User: The target is a SnoaL-like domain-containing protein from Actinomycetota: MTEYNTPEMHQIEMLLYKYCDYVDRIATEELHDLFSEDAVIDYGFNRIFSGREAIVNLLSSRLCLYSATSHHLSNVQITNLTTNTAECSSYIYAWHQLENGSTAEVWGRYFDQVVKENTSWKISKRTIRAAGSRGFTTPDNLPSAFEPIVRNQG

The starting binder is a nanobody: QVQLVESGGGSVQAGGSLRLSCAASGSTSSIIAKAWFRQAPGKGREGVAVIGKRSAYADAVKGRFTISQDNAKNTLYLQMNSLKPEDTAMYYCAAATKPRLGGSLFDPDAYDYWGQGTQVTVSS

Where do they meet?

Model: The binder's CDR2 loop lies against target Cys64 and Tyr66, while CDR3 spans the target helix around Ser61 and the loop around Thr137. Numbering is sequential along each chain, with no antibody scheme. Every structure and binding outcome here is computed, not measured.

User: Is this binder improved by P99G/G102S/S104N?

Model: It appears not; predicted binding worsens sharply. In CDR3, Pro99 rests on target Leu98 and Phe136 and forms backbone hydrogen bonds with Thr137, all of which glycine gives up. Ser102 only grazes target Arg47, and Asn104 adds a hydrogen bond to Ser61. Glycine may loosen the loop, though no change is tested alone.

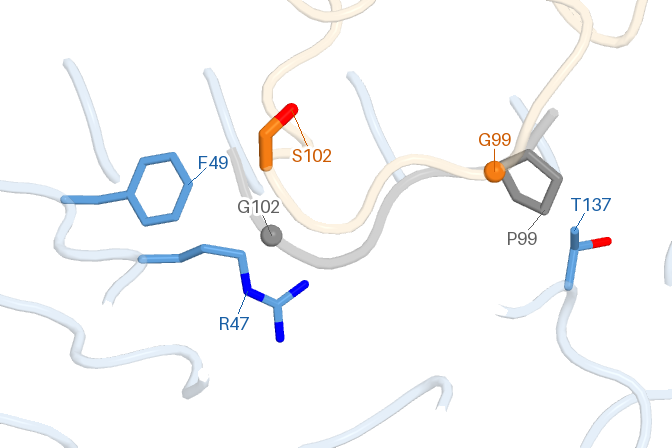
P99G and G102S near target Arg47 and Thr137, with the old binder overlaid on the new pose, old side chains gray, new ones orange and target residues blue. These views use one predicted model apiece and draw its polar contacts as dashes; some don't hold up in repeat predictions, and the text doesn't count them.

User: Does the A33Y/K98G/L101N candidate bind more tightly than the running best?

Model: No, predicted binding is essentially unchanged. Tyr33 in CDR1 meets target Leu65 as binder Ile32 leaves it. In CDR3, Gly98 loses the packing against target Thr137, and Asn101 trades target Val106 and Phe136 for hydrogen bonds with Arg47 and Ala145. Gains and losses may cancel.

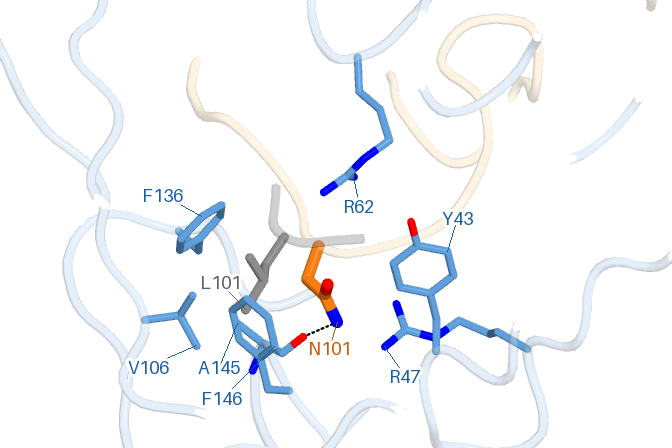
L101N beside target Arg47, Phe136, Ala145 and Phe146.

User: What happens to binding if we go with A33F/L101V/S104H?

Model: It is predicted to weaken. Phe33 takes over target Leu65 from binder Ile32, and the shorter Val101 loses target Val106 but reaches Tyr43 and Arg47. His104 adds target Asn57 and Ser61, while binder Phe106 leaves Ser61. These exchanges do not clearly explain the decline.

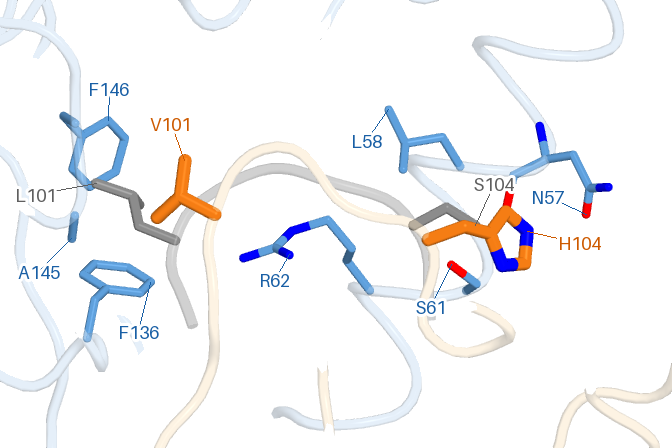
L101V and S104H with target Asn57, Leu58, Ser61 and Phe136.

User: Does R100T/L101H/F106V still hold onto the target as well as before?

Model: No, the modelled hold is far weaker. Within CDR3, Thr100 stays peripheral and Val106 moves from target Ser61 to Phe49 and Leu58. His101 abandons the target's hydrophobic Val106, Phe136, Ala145 and Phe146 for a backbone hydrogen bond to Arg62, possibly a poor trade.

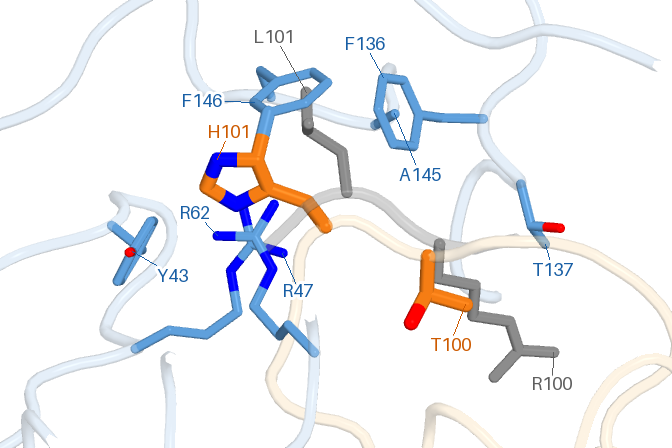
L101H and R100T near target Arg62, Phe136 and Phe146.

User: Does G52Y/A56G/D59F outperform the running best at binding?

Model: No, it is predicted to underperform badly. The original CDR2 residues only brush target Cys64, Ser61 and Asn57. Aromatic rings might crowd that edge, but the candidate cannot be placed reliably, so contacts offer no explanation.

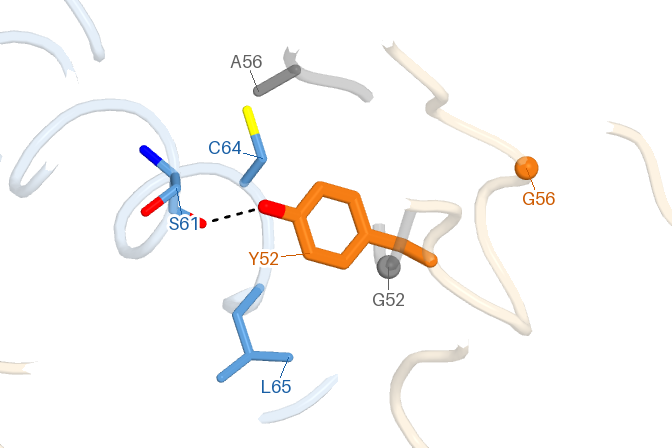
G52Y and A56G with target Ser61, Cys64 and Leu65.

User: Give me a call on R54S/K98Q/G102F: keep, cut, or indifferent?

Model: Cut; computed binding is much worse. Ser54 in CDR2 keeps target Cys64 but loses arginine's reach to Ile26 and the backbone of Leu63 and Tyr66. Gln98 still meets target Thr137, and Phe102 gains Arg47, Pro139, Leu142 and Ala145. Binder Asp59 also nears the like-charged target Glu53. Which change does the damage is unclear.

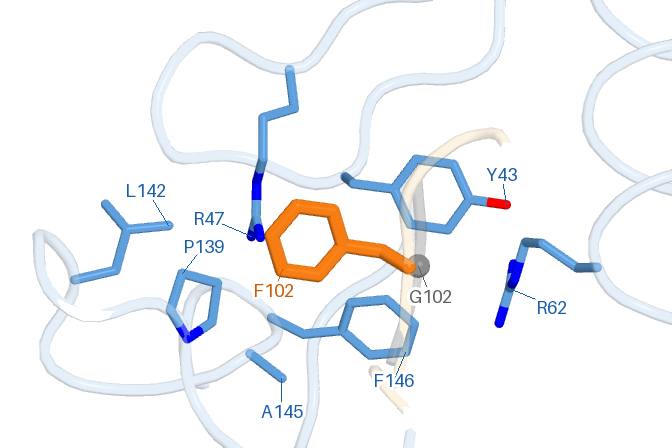
G102F among target Arg47, Pro139, Leu142 and Ala145.

User: Is the binder improved by I32E/G52T/D59S?

Model: It appears not; predicted binding falls steeply. In CDR1, charged Glu32 loses isoleucine's hydrophobic contact with target Leu65 and Leu98. Thr52 hydrogen-bonds to target Cys64, and Ser59 to Glu53 and Asn57, but the pose shifts and binder Lys53 loses its backbone bond with Cys64. The new polar contacts seem not to compensate.

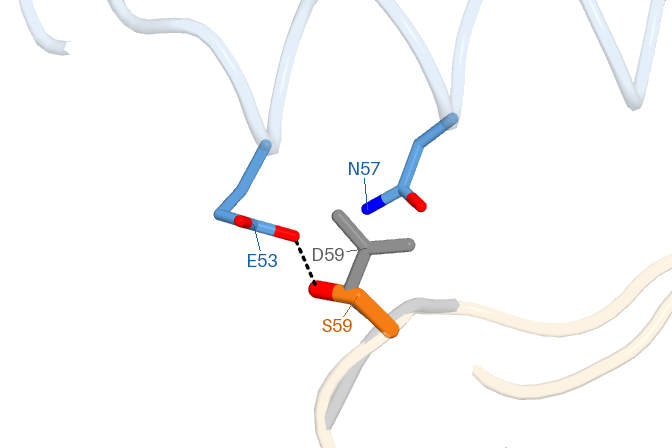
D59S near target Glu53 and Asn57, with the old binder overlaid on the new pose.

User: Does R100N/G103D/F106I bind more tightly than the running best?

Model: No; binding is expected to be far weaker. No trustworthy pose emerges for these CDR3 changes, leaving the cause open. Beforehand, Arg100 and Gly103 only skim the target, while Phe106 leans on target Ser61.

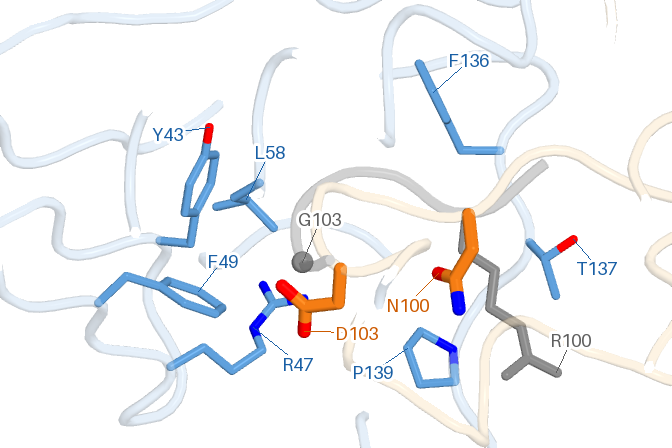
G103D and R100N with target Tyr43, Arg47, Phe49 and Thr137.

User: What happens to binding with I32L/P99V/S104L?

Model: It probably gets weaker in the prediction. Val99 keeps the bonds to target Thr137 and adds Leu65 and Tyr66, while Leu104 gains target Tyr43 and Phe49. However, Leu32 retreats from target Leu65 and Leu98, and binder Leu105 loses its hydrogen bond to Ser61 and packing against Arg62, which may outweigh the gains.

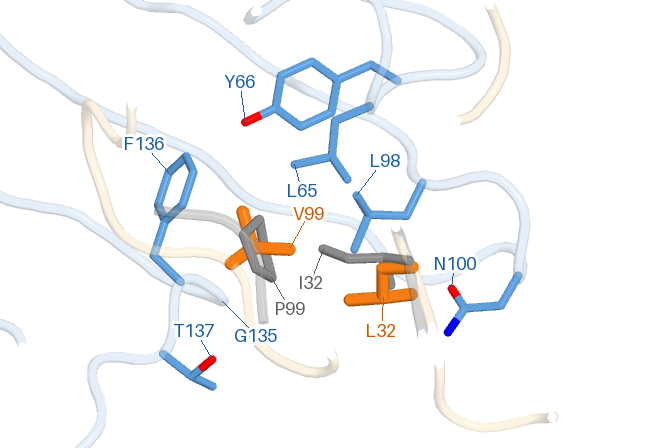
P99V and I32L beside target Leu65, Tyr66, Leu98 and Thr137.

User: Does A33L/S104N/F106S hold on as well as the running best?

Model: No, it is predicted to hold much less well. Leu33 gains target Leu65 and Asn104 stays on Leu58, but little Ser106 finds no lasting partner, and binder Leu105 loses its bond to target Ser61. The Phe106 ring may brace CDR3 against that helix.

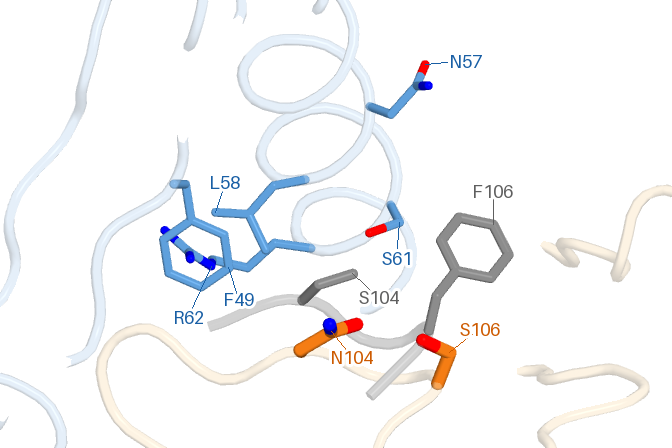
S104N and F106S near target Asn57, Leu58 and Ser61.

User: Does K53H/R54G/P99L outperform the running best?

Model: Yes, it outperforms in predicted binding and becomes the running best. In CDR2, His53 swaps lysine's salt bridge with target Glu99 for a hydrogen bond, and adds a backbone bond with Leu65 and packing against Ser67. Gly54 keeps only the backbone bond with target Cys64. In CDR3, Leu99 adds target Tyr66 while retaining Leu98, Phe136 and backbone pairing with Thr137. Closer backbone pairing in CDR2 and a larger hydrophobic side chain in CDR3 plausibly outweigh the lost arginine contacts.

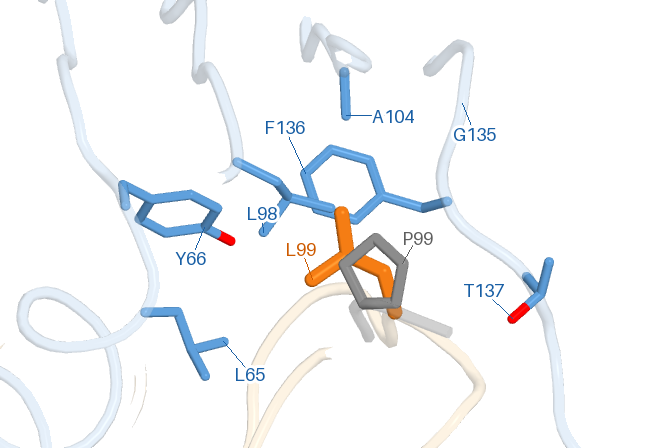
P99L among target Tyr66, Leu98, Phe136 and Thr137.

User: Your call on G54L/D59S/G102H: keep, cut, or indifferent?

Model: Indifferent; modelled binding is flat, so the running best stands. Leu54 rests against target Cys64, and His102 reaches Tyr43 and Arg47. Ser59 removes the like charge near target Glu53 but also a hydrogen bond to Asn57, and binder His53 loses its bond with target Leu65. These effects may offset each other.

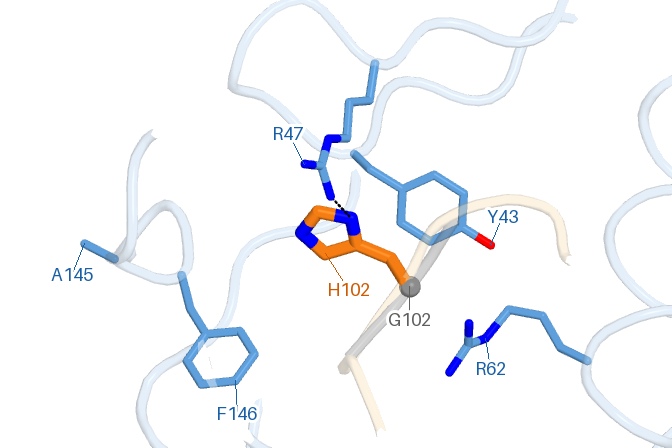
G102H beside target Tyr43, Arg47 and Arg62.

User: Is the binder improved by D59G/L99R/L101K?

Model: It appears not; predicted binding is far worse. Both CDR3 leucines surrender their hydrophobic packing around target Phe136, Arg99 lands near the positive target Arg62, and the pose shifts. Gly59 also drops the bond to target Asn57. Positive charges seem ill suited to the patch the leucines occupy.

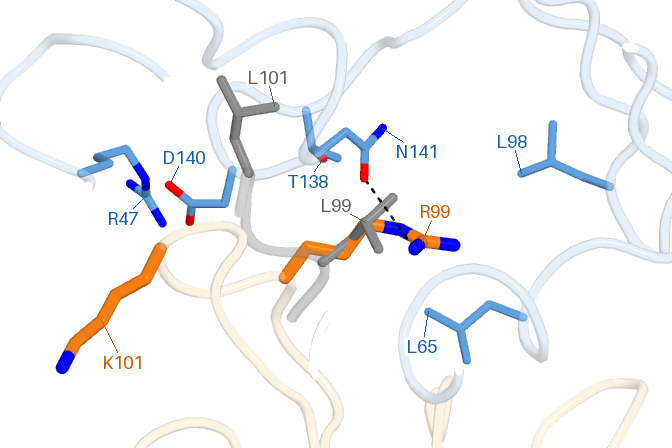
L99R and L101K near target Arg47, Asp140 and Asn141, with the old binder overlaid on the new pose.

User: Does S55A/G102F/G103W bind more tightly than the running best?

Model: Yes, it is predicted to bind more tightly, and these changes carry forward. Ala55 in CDR2, like serine, hardly meets target Cys64. In CDR3, Phe102 nestles against target Tyr43, Phe45, Ile128, Ala130 and Leu142, and Trp103 covers Phe45, Arg47 and Pro139. Both keep their backbone bonds to target Arg62. The rings likely fill largely hydrophobic space that glycine leaves empty. G102F sits differently in the much weaker R54S/K98Q/G102F candidate, so its value may depend on its neighbours.

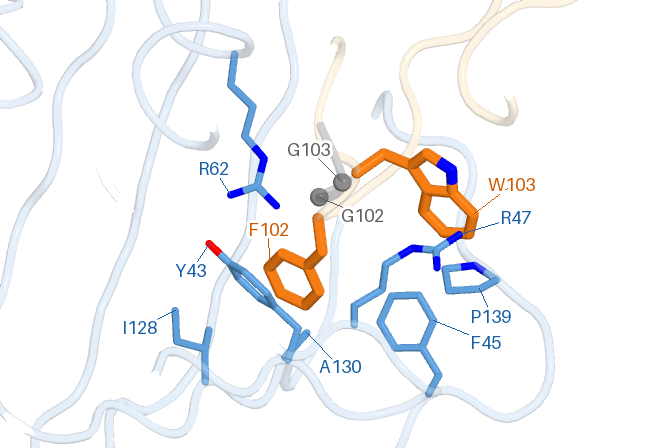
G102F and G103W among target Tyr43, Phe45, Arg47 and Ile128.

User: What happens to binding if we go with A33P/F102M/F106I?

Model: Predicted binding gets much weaker. Pro33 in CDR1 gains target Leu65, but flexible Met102 makes only glancing contacts, and Ile106 loses target Asn57 and Ser61. Binder Val50 and Ala56 also leave target Cys64. Removing the aromatic rings is a plausible cause.

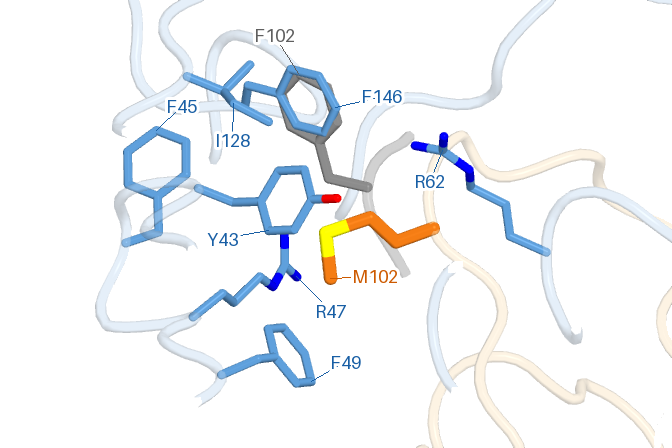
F102M near target Tyr43, Phe45, Arg62 and Ile128.

User: Which design is best overall?

Model: The one combining K53H/R54G/P99L with S55A/G102F/G103W, which has a confidently modelled interface and far better predicted binding than the start: QVQLVESGGGSVQAGGSLRLSCAASGSTSSIIAKAWFRQAPGKGREGVAVIGHGAAYADAVKGRFTISQDNAKNTLYLQMNSLKPEDTAMYYCAAATKLRLFWSLFDPDAYDYWGQGTQVTVSS

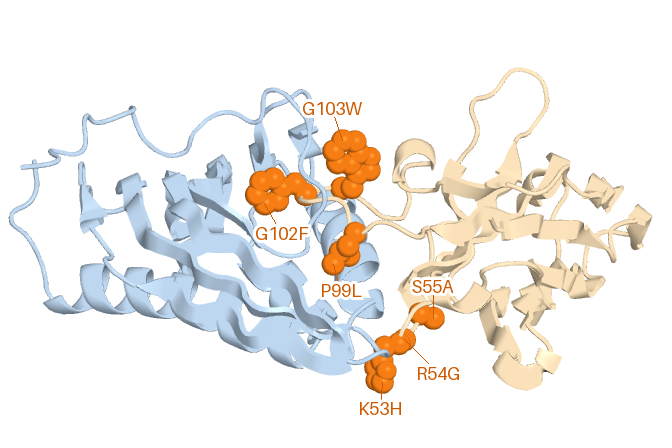
The final complex, with the target pale blue, the binder pale orange and side chains that differ from the start as orange spheres.

User: What does this target want from a binder?

Model: The predictions favor a hydrophobic CDR3 secured by backbone hydrogen bonds. That means leucines at binder 99 and 101 against target Phe136 and paired with Thr137, aromatics at 102 and 103 around target Phe45, and Leu105 and Phe106 along the target helix at Ser61. Binder Asp107 adds a salt bridge to target Arg47. In CDR2, they favor His53 and Gly54 pairing with the target backbone around Cys64.

They disfavor glycine or arginine at binder 99, lysine or histidine at 101, glutamate at 32, and replacing Gly52 or Phe106. Because the changes come in groups, each single-position preference remains an inference.